# Minibinder variants against a Kickxellaceae J domain-containing protein

The starting design was an 89-residue minibinder docked, through two helices and the loop between them, against a J domain-containing protein from Kickxellaceae. All structures and outcomes here come from a structure prediction model, and real binding may differ.

Target sequence: MSVHEANDVERLLKHEETQLSRQTEVERIMSLSMLDPFAILSLPLTCTPQDVKLAYRSKSRLIHPDKTTHANAREAFERLKKAETELMDDEKRKSILTMVDEAKRELAVEWTKEVESGKRQEFDVVSKEFEKAAMEKYRAIMVDIEWRRRQRVKQEMAAEGAAASKREEEVKEKKRKRDEEKAWEDKREERVSSWRNFQKKSKKSKKSKGAKSSATPSSK

Starting design: MKIIINGEEFSPEEALSALEQVVEQIAEGELSDLGDVEFIYENEEGKEYELTLEQVKAILKLVKSMPKDDDSANDADILIFLIEYYIGR

Predicted structure:
Amino acid sequence: MSVHEANDVERLLKHEETQLSRQTEVERIMSLSMLDPFAILSLPLTCTPQDVKLAYRSKSRLIHPDKTTHANAREAFERLKKAETELMDDEKRKSILTMVDEAKRELAVEWTKEVESGKRQEFDVVSKEFEKAAMEKYRAIMVDIEWRRRQRVKQEMAAEGAAASKREEEVKEKKRKRDEEKAWEDKREERVSSWRNFQKKSKKSKKSKGAKSSATPSSK
Amino acid sequence: MKIIINGEEFSPEEALSALEQVVEQIAEGELSDLGDVEFIYENEEGKEYELTLEQVKAILKLVKSMPKDDDSANDADILIFLIEYYIGR
Repeated sequence: MSVHEANDVERLLKHEETQLSRQTEVERIMSLSMLDPFAILSLPLTCTPQDVKLAYRSKSRLIHPDKTTHANAREAFERLKKAETELMDDEKRKSILTMVDEAKRELAVEWTKEVESGKRQEFDVVSKEFEKAAMEKYRAIMVDIEWRRRQRVKQEMAAEGAAASKREEEVKEKKRKRDEEKAWEDKREERVSSWRNFQKKSKKSKKSKGAKSSATPSSK
Repeated sequence: MKIIINGEEFSPEEALSALEQVVEQIAEGELSDLGDVEFIYENEEGKEYELTLEQVKAILKLVKSMPKDDDSANDADILIFLIEYYIGR
């Protein structure tokens, strides 16, 4: 193999390694939960906002849709951007860390009880095993909170829709009753007039009947 | 909304059981010889999202961890919620 052939092979292998690295990173990001932006950016929970910026810049260059042919590159890129946005928001970052600390406390209580009962070996809260389980618990807590939030919104929308339908039915019913009352009122003069005319016709009929009875005992 | 597993369509009500069966079959090696099981979620707008095996496993684990309130919980609704939340929608 000539020096030129060896250099060409090395360039080809390096190119394939870079493309594999891009594909692997896209797939890693796509496999992760958006509930954990630290994992998306491959950052420890102790990272700084500067670390977030640097990680985002590095990873976004690696998986940029212009540089990779992976079908999910654009989606993965959007996930990176969302993760960076969340961790650069001080309130959201602190909220996430607070919830992770709560998950760690709850898990430690659970695992301590399991150790005391003999169901689990002694554990270290700084171990990778504990941290992984704590992140799983964090994600379950966050999912439960978001599910309950959506159920409240769904119930509020259903109640609003039911109230709107009830108001619409009430408006239709009030209109119907109003139309009936108006029709009854409009016909009041007709009824009074008819009663008055009936009385007049009855009096005229009595007069005519009286005169006719008096006048028509049959000719004659 | 539907879940598509290797081209077979499932309603949200059917999907949880189907996903559990497929993941179990993969874990037992029954599908590993064929290599690829495709998981696709189609939302209300008809847009399709591909789910990885790892995402499906994580979602199924979360479904099991969700509190099952008697009146408000529905496995199909929870599954769809988790899929959409997990994929960032």

Binder helix 3 lay along the target helix bearing V143 and W147 and reached the target loop around S33. Binder helix 2 touched target S31, E136 and A140, while the connecting loop met target V143, D144, W147 and R148. All mutations are in the binder, and each variant was compared with its parent, the best design so far.

## 1. F81H, E84L, Y86Q

In helix 3, F81 packed against target V143, E146, W147 and R150, Y86 touched target S33, and E84 had no steady contact. Mutating all three was predicted to be highly deleterious. The model could not place the variant confidently, perhaps because smaller, polar side chains replaced both aromatics.

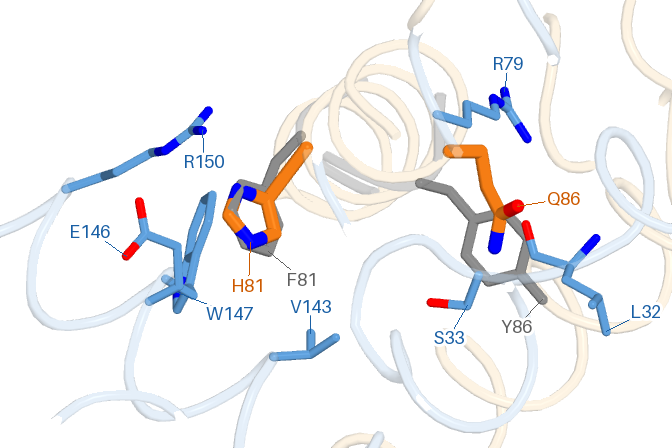
F81H and Y86Q overlaid on the parent's pose near target S33, V143 and W147, with old side chains gray, new ones orange and target residues blue. Only one of the repeated predictions is pictured each time, with dashes for its possible hydrogen bonds; some don't hold up in repeat predictions, and the text doesn't count them.

## 2. Y86M, I87F

Near the end of helix 3, Y86 rested on target S33 and I87 grazed target E75 and R79. The double mutant outperformed the parent in silico by a wide margin and replaced it. M86 packed against target V143 and formed backbone hydrogen bonds with target S33 and M34. F87 covered target L32 and S33, its backbone hydrogen-bonding to target R79. Together they probably seated the helix end more closely against the target loop.

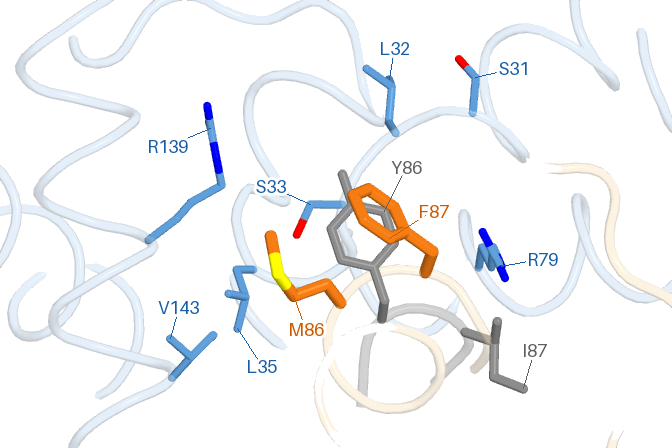
Y86M and I87F beside target L32, S33, R79 and V143.

## 3. L62F, D69G, F87Y

L62 in helix 2 contacted target A140, loop residue D69 formed a salt bridge with target R148, and F87 lay against the target loop. This variant was a poorer predicted binder and was dropped. F62 and Y87 kept their predecessors' contacts, but G69 made none and binder P67 left target D144. A looser binder loop may have contributed.

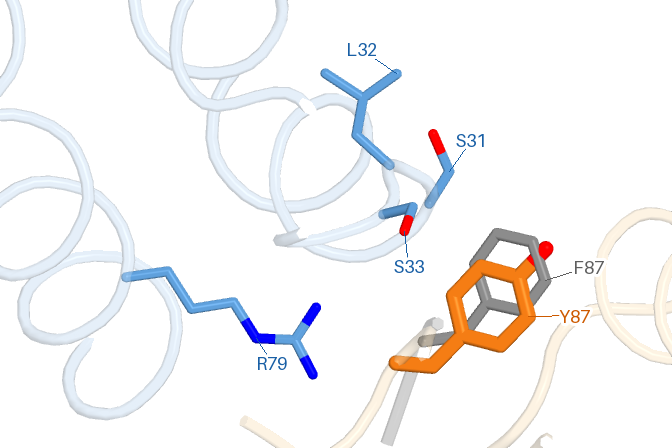
F87Y beside target L32, S33 and R79.

## 4. A27E, D77E

A27 in helix 1 had no steady target contact, and D77 in helix 3 only brushed target W147. The pair was predicted to be neutral and was not kept. E27 remained unengaged, while the longer E77 packed against target W147 and formed a salt bridge with target K154. Loss of the bridge between binder D69 and target R148 may have offset this gain.

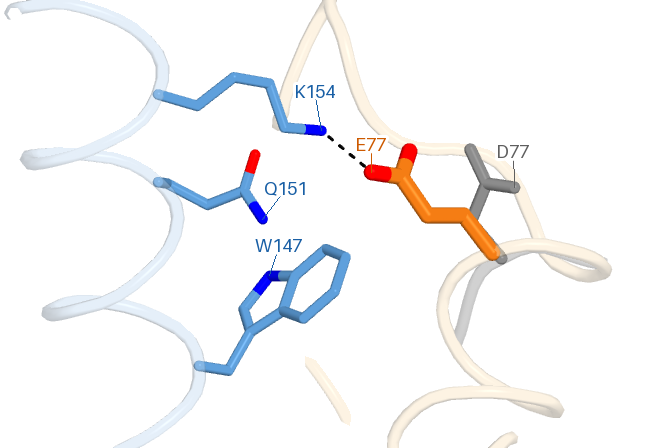
D77E near target W147, Q151 and K154.

## 5. Q55M, D77E, R89M

Q55 in helix 2 packed against target S31 and hydrogen-bonded to its backbone. D77 grazed target W147, and terminal R89 grazed target E75 and R79. The combination was predicted to be advantageous and became the parent.

M55 kept the packing without the hydrogen bond, E77 again reached target W147 and K154, and M89 lightly touched target M30 and R79. Binder Y49 gained target E75, while binder P67 and D69 lost target D144 and R148, respectively. Since D77E had brought no net gain in variant 4, one or both methionines probably contributed.

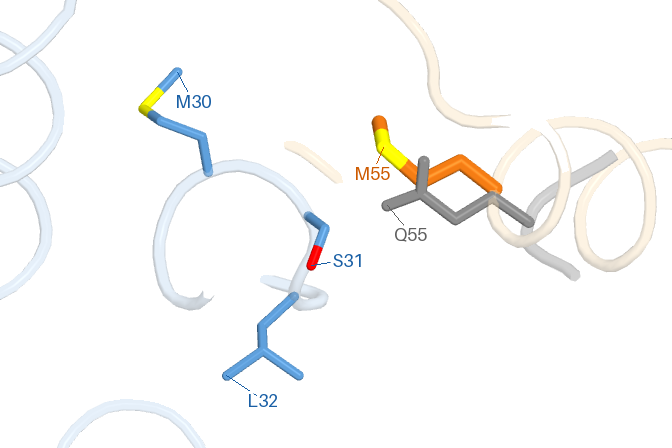
Q55M beside target M30, S31 and L32.

## 6. M66L, N74E, I78A

Loop residue M66 packed against target V143 and W147. In helix 3, I78 also lay on target W147, which N74 only skimmed. By the model, this variant was more likely to bind, and it was carried forward.

L66 and A78 preserved the packing, and E74 added a salt bridge to target K154. Binder P67 gained a backbone hydrogen bond to target W147 and contact with target R148, and binder Y49 reached target M30, although binder K61 lost its bridge to target E136. The added charge pairing may have helped, as may the room left around the tryptophan by alanine.

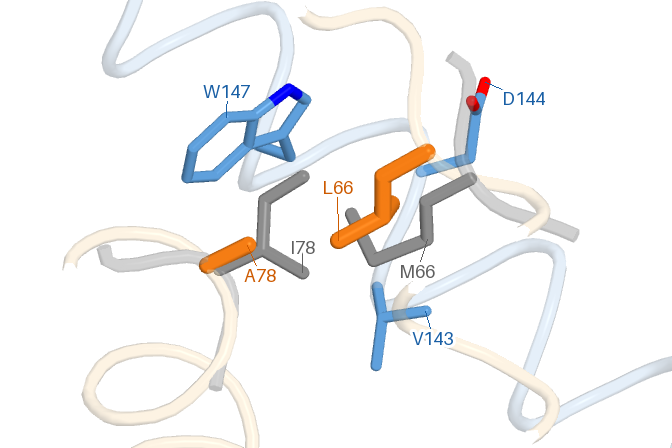
M66L and I78A near target V143, D144 and W147.

## 7. F81R, F87W

F81 sat between target V143, E146, W147 and R150, and F87 covered target L32 and S33. Replacing both was predicted to be severely damaging, and no reliable complex emerged. Arginine would bring charge into a packed site near target R150, and tryptophan might crowd the target loop.

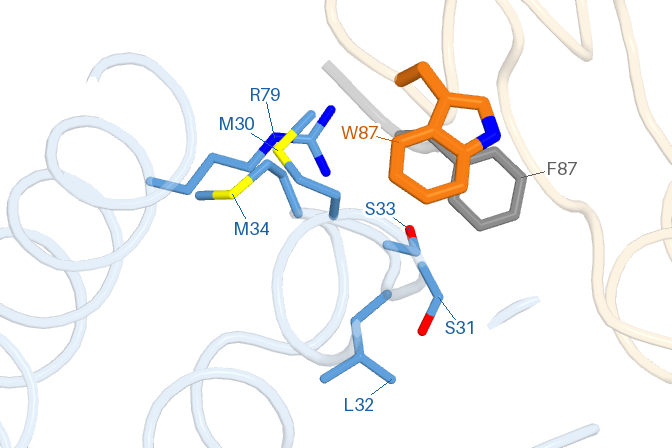
F87W beside target L32, S33 and R79.

## 8. F81H, F87N

The same phenylalanines, one on the target helix and one on its loop, were exchanged for smaller polar residues. The variant badly underperformed in silico. Its docking was uncertain, plausibly because nonpolar surface was lost at both sites.

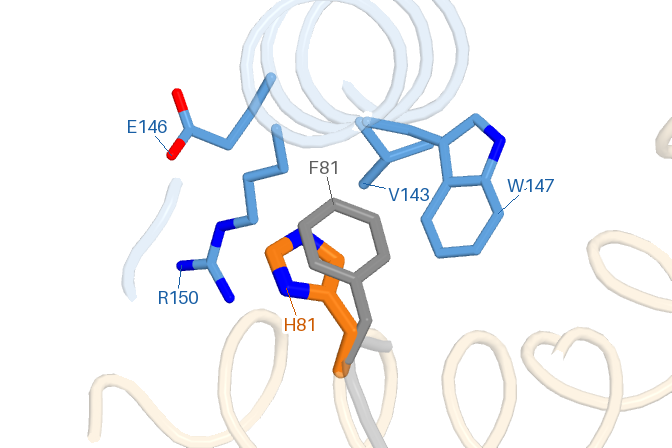
F81H overlaid on the parent's pose near target V143, E146, W147 and R150.

## 9. L66N, E77V

L66 packed against target V143 and W147. E77 also lay on target W147, hydrogen-bonded to target Q151 and paired with target K154. The mutant was far less likely to bind, by the model, and had no dependable pose. Asparagine probably suited the nonpolar patch poorly, and valine could make neither polar interaction.

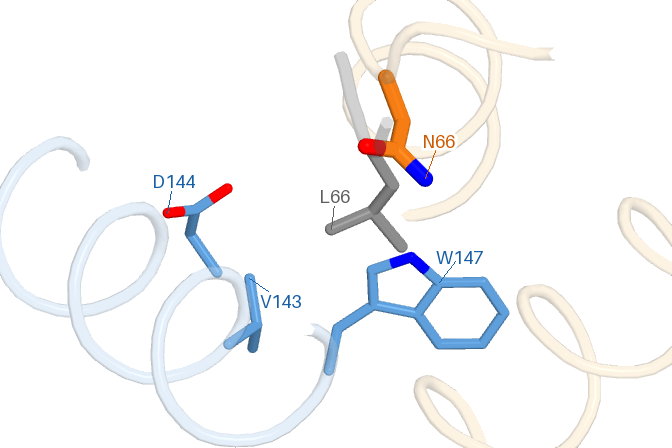
L66N overlaid on the parent's pose near target V143 and W147.

## 10. K61W, L62A, E74I

In helix 2, K61 grazed target E136 and L62 contacted target A140 and V143, while E74 in helix 3 paired with target K154. A much poorer predicted binder resulted, with no well-defined placement. Shortening L62 and removing the charge of E74 were both plausible causes.

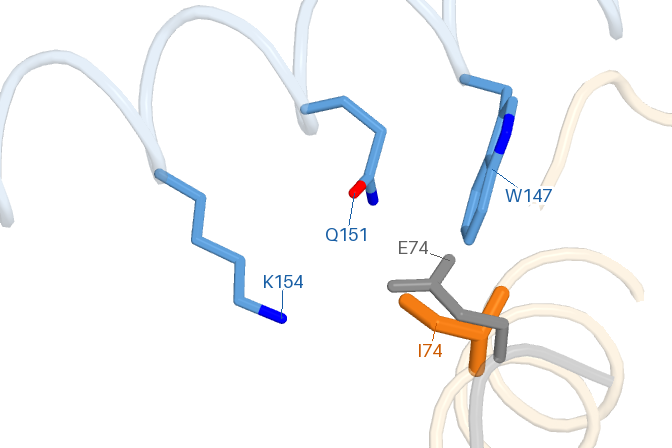
E74I near target W147, Q151 and K154.

## 11. L82F, F87L

L82 in helix 3 rested on target V143, and F87 on target L32 and S33. Swapping these residue types was predicted to be strongly deleterious and left the complex unresolved. Both sites stayed hydrophobic, suggesting that side-chain size and shape also mattered.

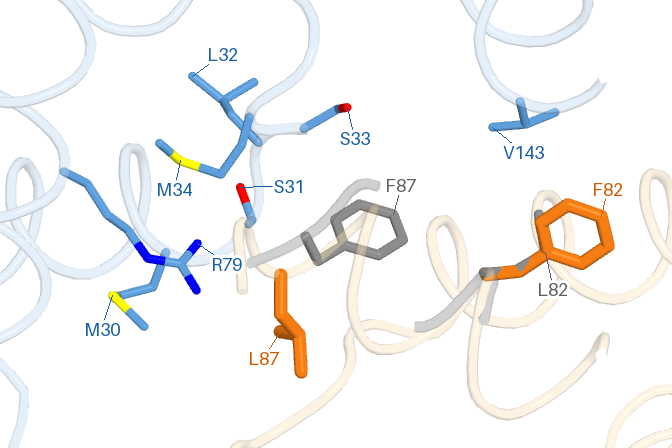
L82F and F87L overlaid on the parent's pose near target L32, S33 and V143.

## 12. E74N, L82Y

E74 formed a salt bridge with target K154, and L82 contacted target V143. In silico, the variant greatly underperformed its parent. N74 only brushed target W147, while Y82 packed against target V143 and W147, and binder E54 reached target E136. Binder M55, L66 and P67 lost interactions with target S31, V143 and W147, respectively. Besides the lost salt bridge, the bulky ring may have displaced its neighbors.

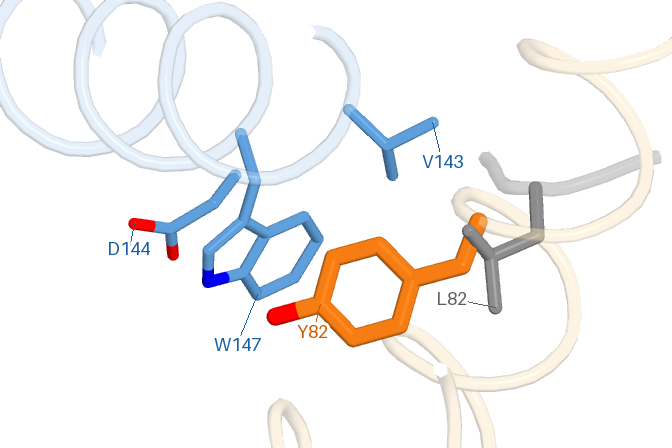
L82Y near target V143, D144 and W147.

## 13. E77R, F81Y, F87L

E77 engaged target W147, Q151 and K154, F81 lay across target V143 and W147, and F87 covered the target loop. These mutations were predicted to be very damaging, and the model settled on no convincing arrangement. R77 could repel target K154, but the added hydroxyl at position 81 or the lost ring at 87 might also have contributed.

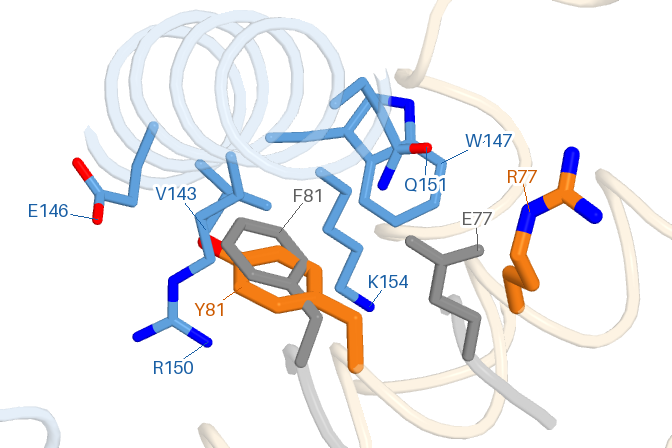
F81Y and E77R near target V143, W147, R150 and K154.

## 14. Y49M, E74Y, M86Y

Y49 in strand 4 contacted target M30 and E75, E74 paired with target K154, and M86 touched target S33, M34 and V143. The model rated this variant less likely to bind, and it was set aside.

Y86 kept the methionine's contacts and added target L35 and R139, while Y74 packed against and hydrogen-bonded to target W147. However, the salt bridge disappeared, M49 only grazed target E75, binder L62 and L66 left target V143, and binder P67 left target R148. These losses apparently outweighed the new aromatic contacts.

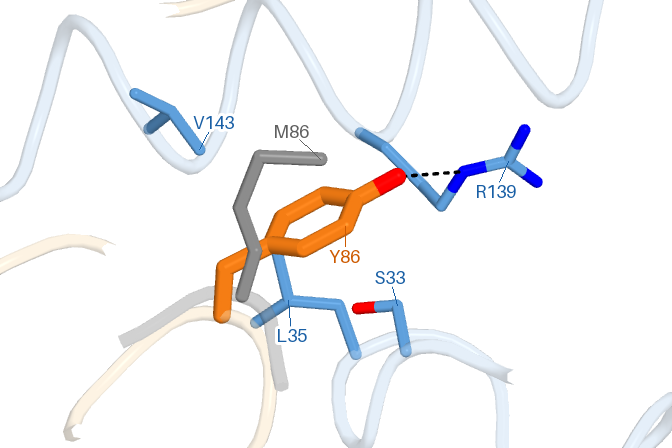
M86Y beside target S33, L35, R139 and V143.

## 15. F81R, L82F

Neighbors F81 and L82 both packed against target V143, with F81 extending to target E146, W147 and R150. The variant was a far poorer predicted binder and could not be docked with confidence. Added charge and bulk probably disrupted this shared patch.

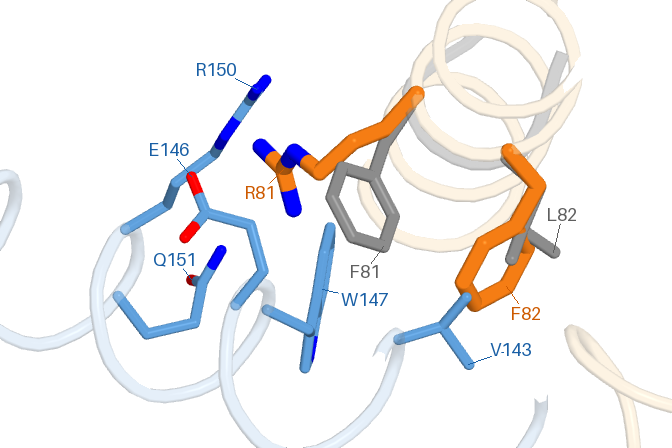
F81R and L82F overlaid on the parent's pose near target V143, W147 and R150.

## 16. L66F, E77Y, Y85K

L66 covered target V143 and W147, E77 engaged target W147, Q151 and K154, and Y85 in helix 3 lay on target L35, V143 and E146. The set was predicted to be highly deleterious, with the binding mode left uncertain. Losing the charge of E77 or the ring of Y85 could explain this, as could crowding by F66.

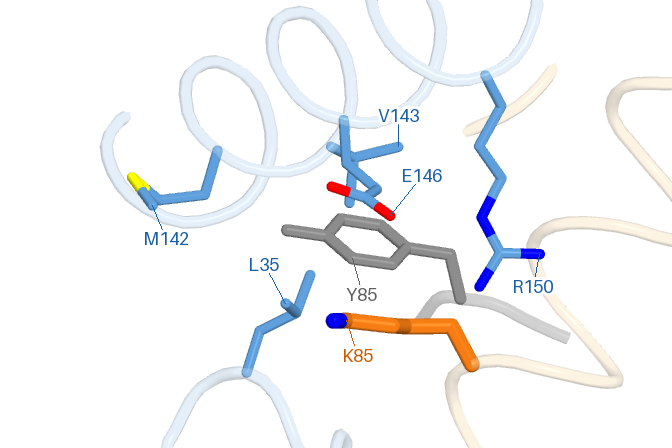
Y85K near target L35, V143 and E146.

## Final design and target preferences

Variant 6 was the best overall, carrying Q55M, M66L, N74E, D77E, I78A, Y86M, I87F and R89M. It far outperformed the starting design in silico and had a confidently modelled interface.

Final design: MKIIINGEEFSPEEALSALEQVVEQIAEGELSDLGDVEFIYENEEGKEYELTLEMVKAILKLVKSLPKDDDSAEDAEALIFLIEYMFGM

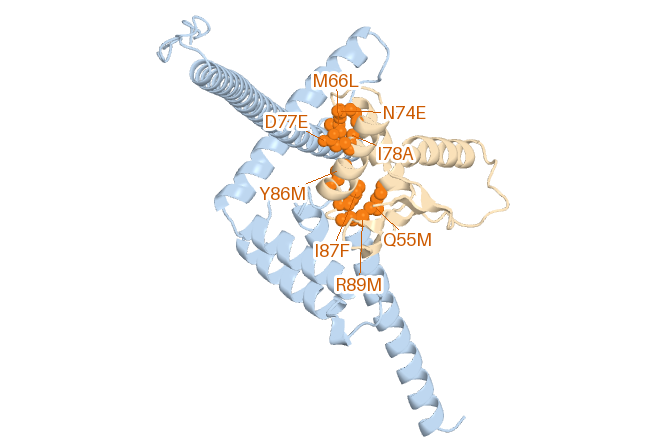
The final complex, with the target pale blue, the binder pale orange and side chains differing from the start as orange spheres.

Because mutations were always combined, preferences at single positions remained inferences. The predictions favored close nonpolar packing over target A140, V143 and W147, supplied by binder leucines 62, 66 and 82, a small A78, and aromatic F81 and Y85. At the target loop around S33, they favored hydrophobic M86 and F87 with backbone hydrogen bonds, flanked by binder Y49 and M55. Near target K154, they favored glutamates at binder positions 74 and 77.

The changes to avoid, by the model, were replacing F81 or F87 even with similar residues, putting an aromatic ring at position 82, making position 66 polar, and removing either negative charge facing target K154.